# A nanobody against KhpA, swap by swap

The target is the bacterial RNA-binding protein KhpA.

Target sequence: MKDLLYAIAAGLVEDKSAINITEDEPDEEGVIVFHLNVAPDDMGRVIGKQGRIAKALRTIMRAGAAKKDQKVSVTIE

Starting nanobody: QLQLVESGGGLVQAGGSMRLSCAASRNVDDDTVGWHRQAPGKQRELVAKIRDEKIFYADSVKGRFTISRDNTKNTVYLQMNSLKVEDTAVYYCAAIDEPLGLSYWGQGTQVTVSS

The two are predicted to dock like this:
Amino acid sequence: MKDLLYAIAAGLVEDKSAINITEDEPDEEGVIVFHLNVAPDDMGRVIGKQGRIAKALRTIMRAGAAKKDQKVSVTIE
Amino acid sequence: QLQLVESGGGLVQAGGSMRLSCAASRNVDDDTVGWHRQAPGKQRELVAKIRDEKIFYADSVKGRFTISRDNTKNTVYLQMNSLKVEDTAVYYCAAIDEPLGLSYWGQGTQVTVSS
Repeated sequence: MKDLLYAIAAGLVEDKSAINITEDEPDEEGVIVFHLNVAPDDMGRVIGKQGRIAKALRTIMRAGAAKKDQKVSVTIE
Repeated sequence: QLQLVESGGGLVQAGGSMRLSCAASRNVDDDTVGWHRQAPGKQRELVAKIRDEKIFYADSVKGRFTISRDNTKNTVYLQMNSLKVEDTAVYYCAAIDEPLGLSYWGQGTQVTVSS
């Protein structure tokens, strides 16, 4: 799932070298939270107008995880 | 916008206790609020989080740390007991705006546990 998040972020940002992804230990419900950090100038590209890109990114990640019987969430910082 | 301010850190001897506070600039009842820590040379790691009535603790702190909140003060606490030298880290408060998936972070508070 980490590689998928990187691939999505890399398609959105101008500065791929600033992409940083960390993941938390699974919680009691088995949810793994991924923390996506990008360059400040790229935040708007990842969030999108009215948050539409961020919501689509989170939906893609949930759908990909569901195919593997995994639960994930993405936060953007 | 959401601002988070941590307080309560400092120096403590091993076996001691310390309480961290995280004051939020708005109500965070609907957010996931938690504590992360970063020790020198290590990656930031989740310590504890709370959303509604669901609480999670990292294995390394279970039974020693307690997360709680006071919604009338928009404040989340981390009570740390039986502190160990390996608990030495900068502790960060974080909140996640779940609909948008945006996370907000405080500046951190240093906790130093001496033997």

Residues are numbered sequentially along each chain, not by an antibody scheme. Every structure here is modelled, and every verdict on binding is a prediction drawn from it, not a measurement.

The starting design engages two parts of KhpA. CDR2 faces an acidic target loop: binder Lys49 and Lys54 form salt bridges with Asp27 and Glu29, and binder Phe56 lies along Glu25 to Glu28. CDR3 runs beside a target strand, pairing the backbones of Gly101 and Ser103 with target Ile76, while binder Glu98 reaches target Arg58. From the framework, Arg44 pairs with target Glu77, Leu46 rests on target Asp24, and Trp105 covers target His35 and Glu77.

## Round 1: Ile96Ser and Leu102Val

With Ile96Ser and Leu102Val in CDR3, computed binding goes down sharply. Ile96 had rested on target Thr75, and Leu102 on target Ile47 and Ile76; the variant has no reliable placement. Both swaps remove nonpolar surface, a plausible cause, though their shares are unknown.

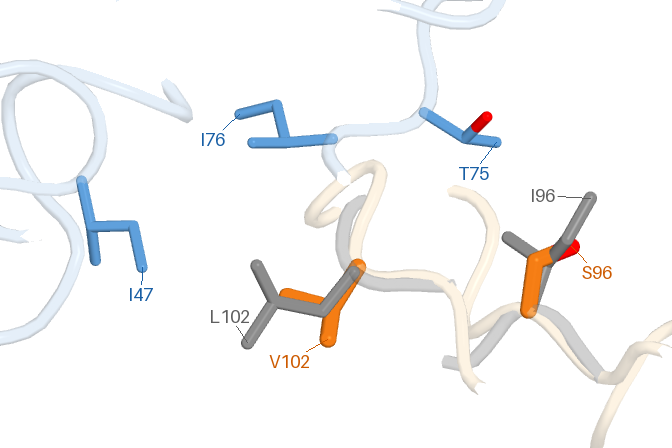
Ile96Ser and Leu102Val overlaid on the baseline pose, with old side chains gray, new ones orange, and target Ile47, Thr75 and Ile76 blue. Each close-up shows one of several predicted models, with close polar atoms joined by dashes; some don't hold up in repeat predictions, and the text doesn't count them.

## Round 2: Lys49Asn

The CDR2 swap Lys49Asn sends computed binding far down. Lysine had formed a salt bridge with target Asp27, and the variant cannot be positioned with confidence. Asparagine is shorter and neutral, which suggests that this acidic site needs reach, positive charge or both.

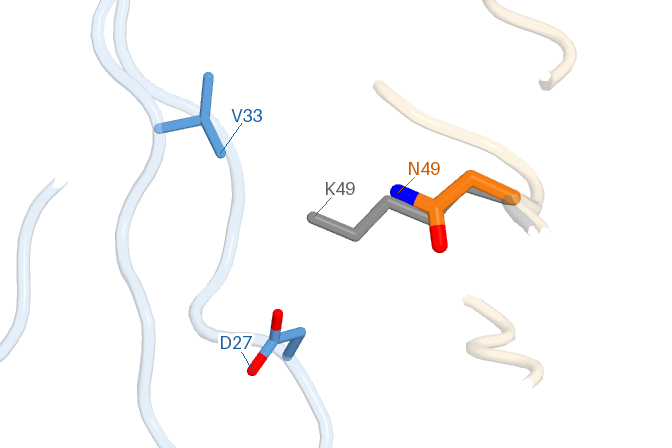
Lys49Asn overlaid on the baseline pose, beside target Asp27 and Val33.

## Round 3: Tyr57Arg

After Tyr57Arg in CDR2, computed binding holds about level, so the baseline stays. Tyrosine had no lasting contact, and arginine only grazes target Glu25. Elsewhere, binder Leu100 gains target Lys55 while binder Phe56 loses target Pro26. Merely adding positive charge near the acidic loop seems insufficient.

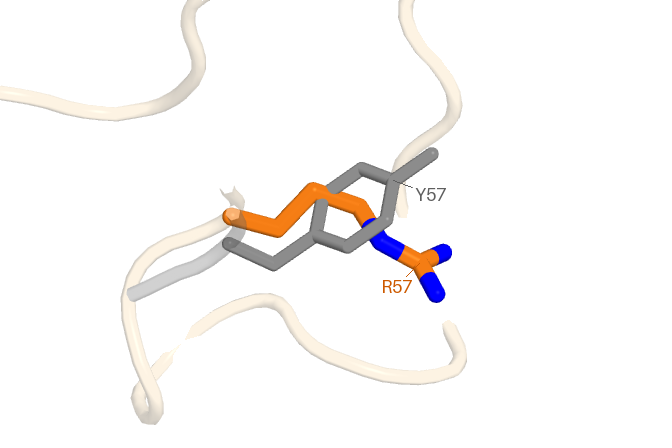
Tyr57Arg, with no target residue near enough to draw.

## Round 4: Phe56Gln and Ile96Leu

Phe56Gln in CDR2 comes with Ile96Leu in CDR3, and computed binding drops steeply. The old residues lay against the target's acidic loop and Thr75, respectively; no dependable pose emerges for the new ones. Losing the flat ring may matter, but so may the altered branching at 96.

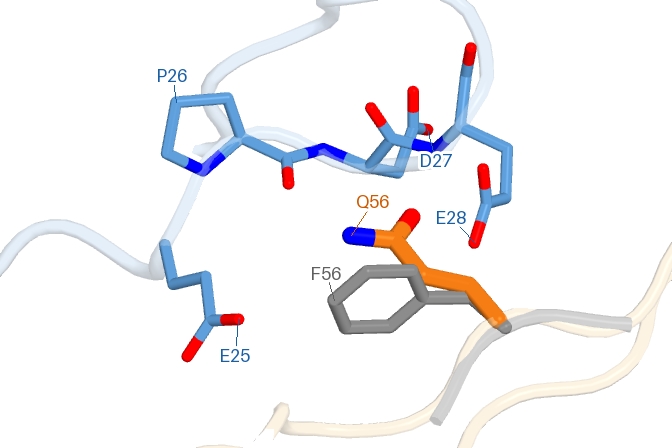
Phe56Gln overlaid on the baseline pose, along target Glu25 to Glu28.

## Round 5: Pro99Thr and Leu102Ile

Pairing Pro99Thr with Leu102Ile in CDR3 takes computed binding up, and both enter the baseline. Position 99 still only brushes target Lys55 and Arg58. Ile102 keeps target Ile47 but gives up Ile76, while binder Gly101 and Ser103 gain hydrogen bonds to target Thr75. Removing proline's constraint or adding strand-friendly isoleucine may help CDR3 align with the target strand.

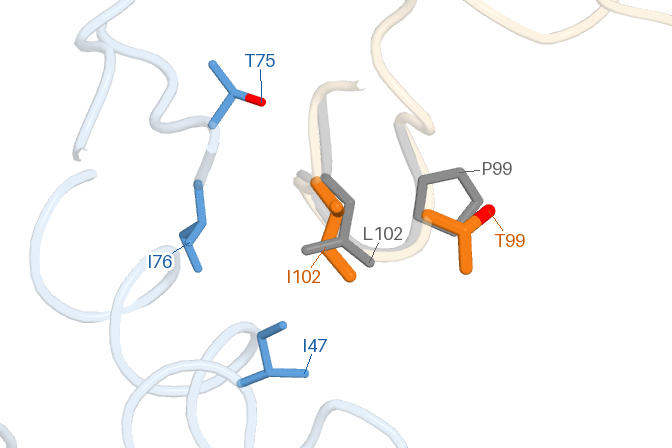
Pro99Thr and Leu102Ile, with target Ile47, Thr75 and Ile76.

## Round 6: Ala58Gly

With Ala58Gly in CDR2, computed binding goes up, and the swap is carried forward. Both residues merely skim target Glu25, so contacts do not explain the gain. Glycine's backbone freedom may let its neighbours settle better.

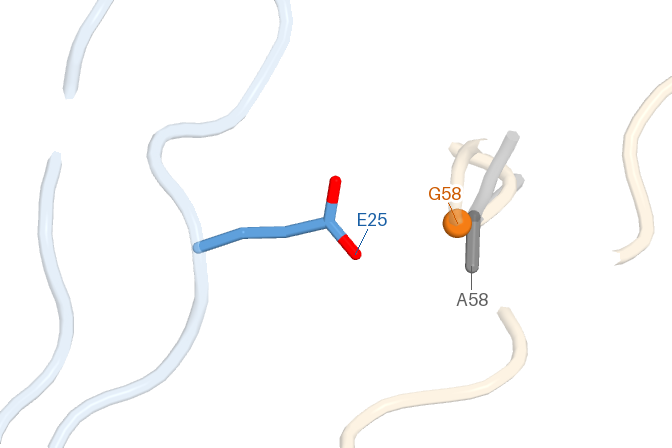
Ala58Gly beside target Glu25.

## Round 7: Phe56Tyr

Phe56Tyr adds just a hydroxyl, and computed binding falls a long way. Tyrosine hydrogen-bonds to target Glu25 and still rests on Asp27, but loses phenylalanine's packing against Glu25 and Glu28. The new bond apparently cannot repay the loss of a close ring fit.

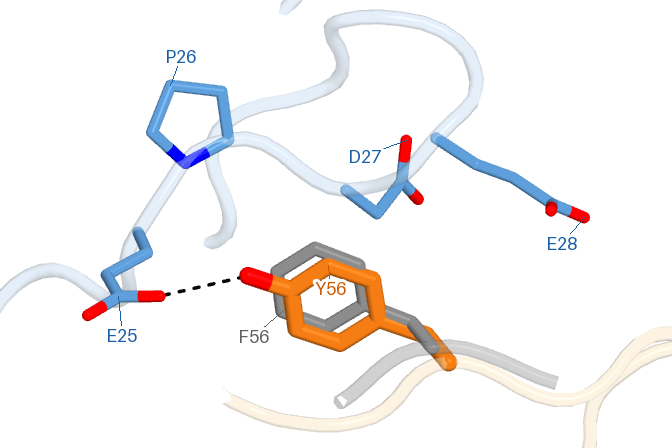
Phe56Tyr with target Glu25, Pro26, Asp27 and Glu28.

## Round 8: Phe56Arg and Gly58Leu

Together, Phe56Arg and Gly58Leu push computed binding far down. The baseline ring lay across target Glu25, Asp27 and Glu28, whereas the variant finds no trustworthy pose. Arginine complements the loop's charge, but shape may count for more here, or leucine may disturb CDR2.

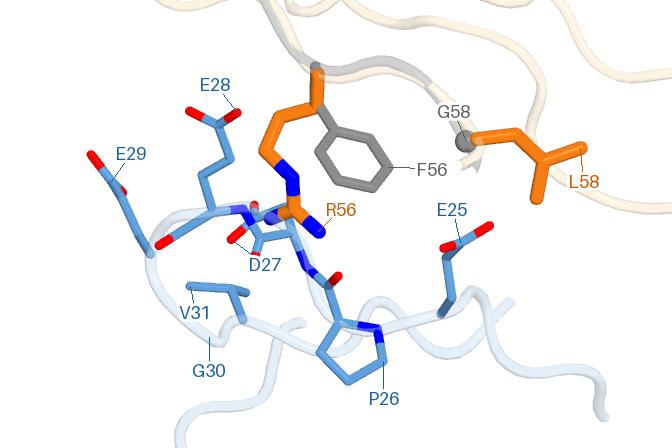
Phe56Arg and Gly58Leu overlaid on the baseline pose, along target Glu25 to Val31.

## Round 9: Lys54Val and Ile55Asn

CDR2 takes Lys54Val and Ile55Asn, and computed binding goes down heavily. Lys54 had paired with target Glu29, while Ile55 only brushed target Glu28; the variant's placement is uncertain. Valine cannot form a salt bridge, a likely cost, although neither swap is tested alone.

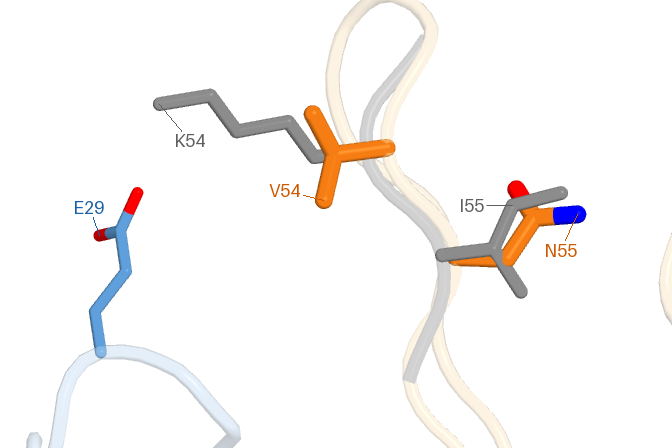
Lys54Val and Ile55Asn overlaid on the baseline pose, near target Glu29.

## Round 10: Phe56Tyr and Gly58Asn

Combining Phe56Tyr with Gly58Asn brings computed binding down sharply. Tyrosine again trades packing for a hydrogen bond to target Glu25, which Asn58 hardly reaches. Binder Lys54 gains packing against target Glu29, and binder Asp59 no longer crowds the like-charged target Glu25, but these apparent benefits do not compensate.

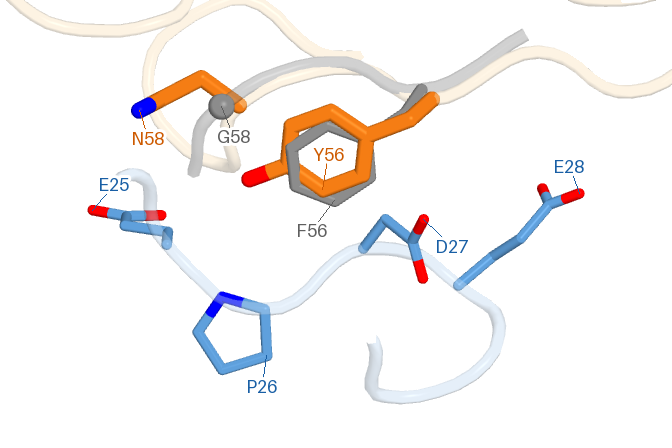
Phe56Tyr and Gly58Asn, with target Glu25 to Glu28.

## Round 11: Ile102Leu and Ser103Arg

Under Ile102Leu and Ser103Arg in CDR3, computed binding plunges, and no convincing pose remains. Ile102 had touched target Ile47, and Ser103 had hydrogen-bonded to target Thr75 and Ile76. Arginine may be too large for that close strand pairing, though the return to leucine could also contribute.

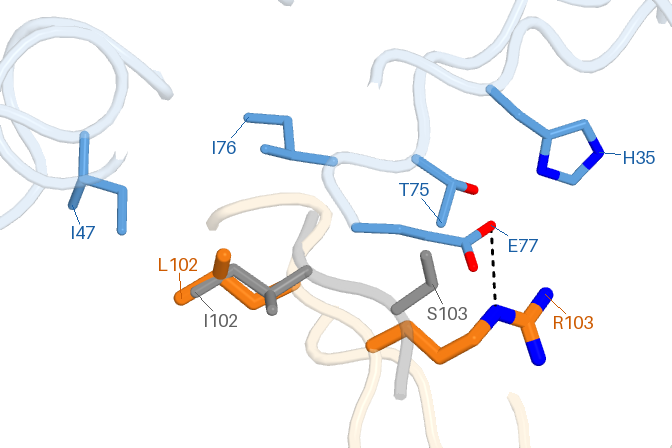
Ile102Leu and Ser103Arg, with target His35, Ile47 and Thr75 to Glu77.

## Round 12: Asp31Tyr and Lys54Arg

Asp31Tyr in CDR1 and Lys54Arg in CDR2 move computed binding up, and both join the baseline. Position 31 has no persistent contact before or after, and Arg54 preserves the salt bridge to target Glu29. Arginine's broader charged group may pair better, or removing an aspartate may suit this acidic surface; the contacts cannot decide.

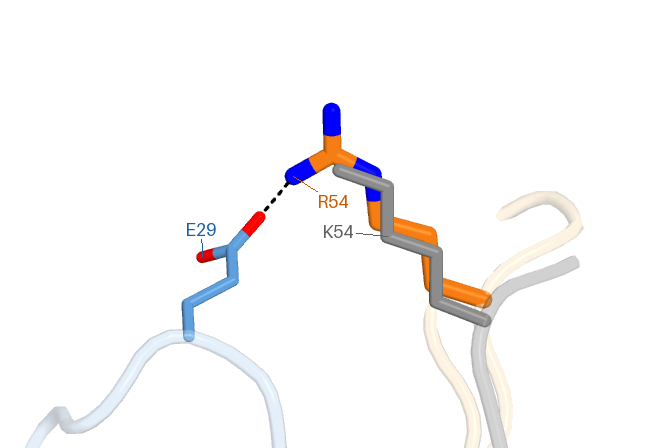
Lys54Arg beside target Glu29.

## Round 13: Thr99Pro and Ile102Leu

Thr99Pro and Ile102Leu restore the original CDR3, and computed binding goes far down. Position 99 has no stable contact either way, Leu102 still meets target Ile47, and binder Asp59 even gains a backbone hydrogen bond to target Glu25. Contacts leave the drop unexplained, but its direction agrees with round 5.

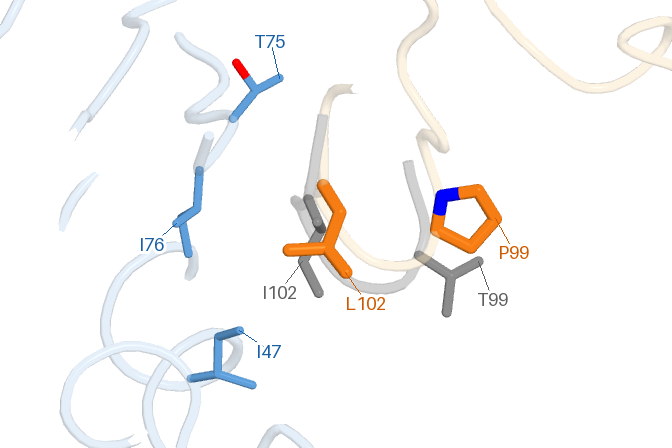
Thr99Pro and Ile102Leu, with target Ile47, Thr75 and Ile76.

## Round 14: Phe56Glu

On its own, Phe56Glu drives computed binding steeply down, leaving no reliable pose. A carboxylate replaces the ring that lay against target Glu25, Asp27 and Glu28. Lost packing, probably compounded by charge repulsion, would account for this.

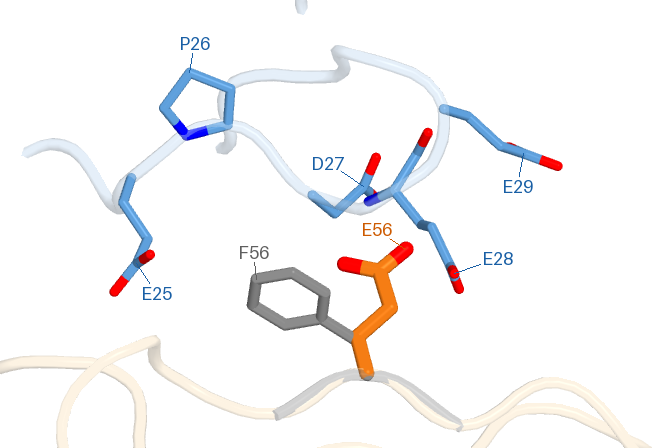
Phe56Glu overlaid on the baseline pose, along target Glu25 to Glu29.

## Round 15: Gly58Leu and Glu98Asp

With Gly58Leu in CDR2 and Glu98Asp in CDR3, computed binding falls far below the baseline. Leu58 only grazes target Glu25, and Asp98 keeps the backbone hydrogen bond to target Arg58. However, binder Phe56 loses its packing against target Glu25 and Glu28, suggesting indirect damage to the ring's fit.

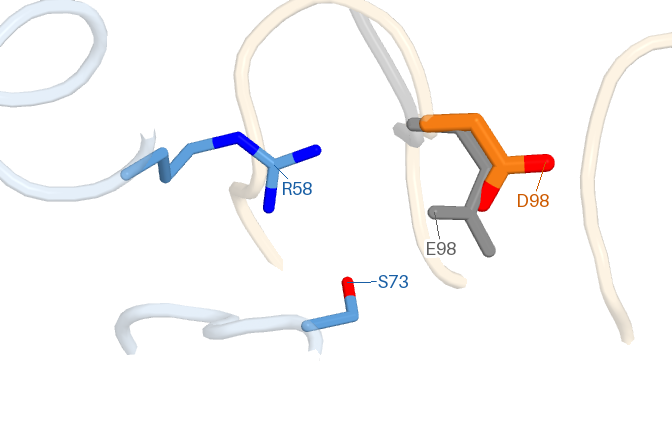
Glu98Asp with target Arg58 and Ser73.

## Round 16: Gly101Phe and Ser103Tyr

Gly101Phe and Ser103Tyr put two rings into CDR3, and computed binding goes down severely. Both small residues had hydrogen-bonded to target Thr75 and Ile76; the variant cannot be placed reliably. The added bulk probably holds the two backbones apart.

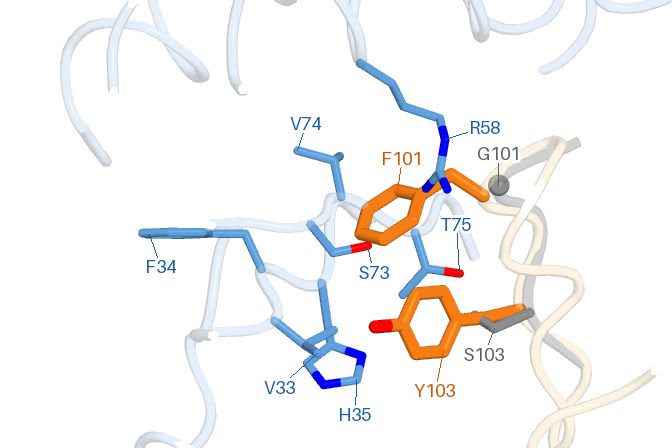
Gly101Phe and Ser103Tyr overlaid on the baseline pose, with target residues including His35, Arg58 and Thr75.

## Round 17: Gly58Met and Glu98Asp

Gly58Met plus Glu98Asp gives a large drop in computed binding. Both positions keep their contacts, but binder Phe56 loses target Glu25. As in round 15, bulk at binder position 58 may shift the ring, yet both rounds include the shorter Asp98, which could equally be responsible.

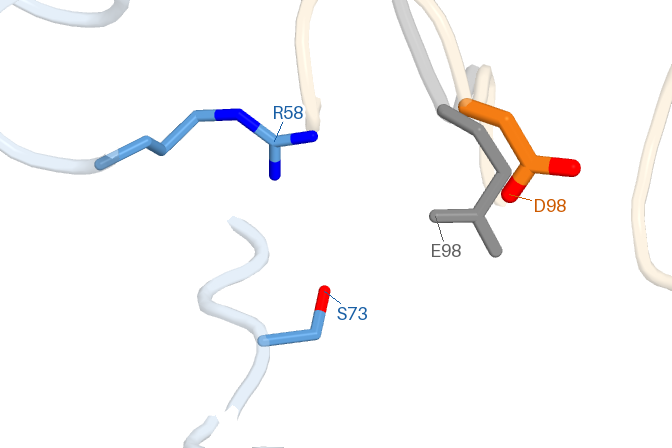
Glu98Asp near target Arg58 and Ser73.

## Round 18: Ile102Met

After Ile102Met in CDR3, computed binding goes down. Methionine still meets Ile47 on the target helix, so no lost contact explains it. The stiffer, beta-branched isoleucine may hold CDR3 in shape better, consistent with the poorer showing of the leucine variants.

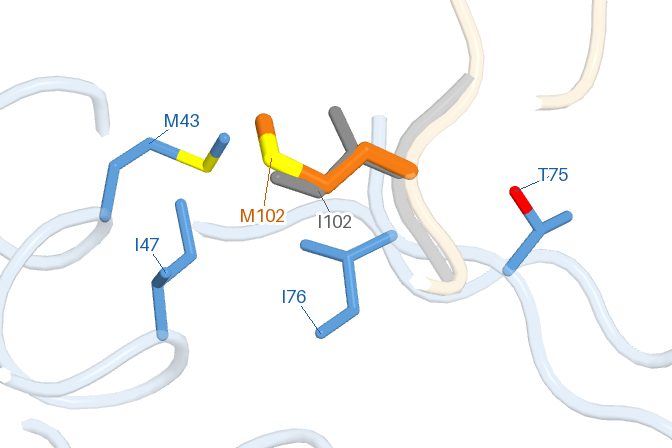
Ile102Met with target Met43, Ile47, Thr75 and Ile76.

## Round 19: Gly101Tyr

The single swap Gly101Tyr takes computed binding far down, with no dependable pose. Glycine's backbone had bonded to target Thr75 and Ile76. Read alongside round 16, this suggests that the site lacks room for a ring or needs a backbone shape that glycine adopts easily.

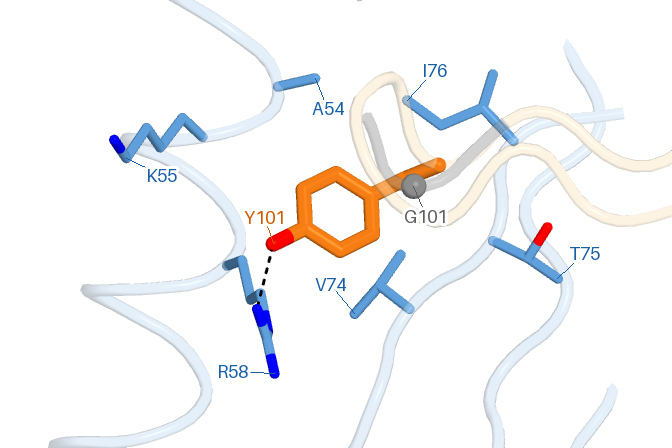
Gly101Tyr overlaid on the baseline pose, with target Ala54, Lys55, Arg58 and Val74 to Ile76.

## The resulting design

The best design is the round 12 baseline, carrying Asp31Tyr, Lys54Arg, Ala58Gly, Pro99Thr and Leu102Ile. Its computed binding is far above the start's, and its interface is predicted with moderate confidence.

Final sequence: QLQLVESGGGLVQAGGSMRLSCAASRNVDDYTVGWHRQAPGKQRELVAKIRDERIFYGDSVKGRFTISRDNTKNTVYLQMNSLKVEDTAVYYCAAIDETLGISYWGQGTQVTVSS

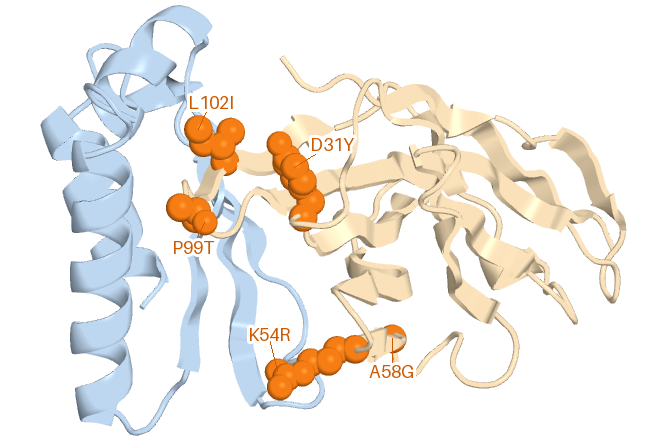
The whole final complex, with the target pale blue, the binder pale orange and side chains that differ from the start as orange spheres.

## What KhpA wants from a binder

At the target's acidic loop, the predictions favor long positive side chains at binder positions 49 and 54, facing target Asp27 and Glu29, with phenylalanine at 56 and glycine at 58. Every variant with a polar or charged replacement for Phe56 fares far worse, even with tyrosine.

Along target Thr75 and Ile76, they favor small binder residues that allow backbone pairing, Gly101 and Ser103, with Ile102 against target Ile47. Bulky side chains at 101 and 103 are best avoided. Binder Thr99, Tyr31 and Arg54 are supported only as members of pairs, Ile96 and Glu98 are never swapped alone, and the framework contacts remain untested.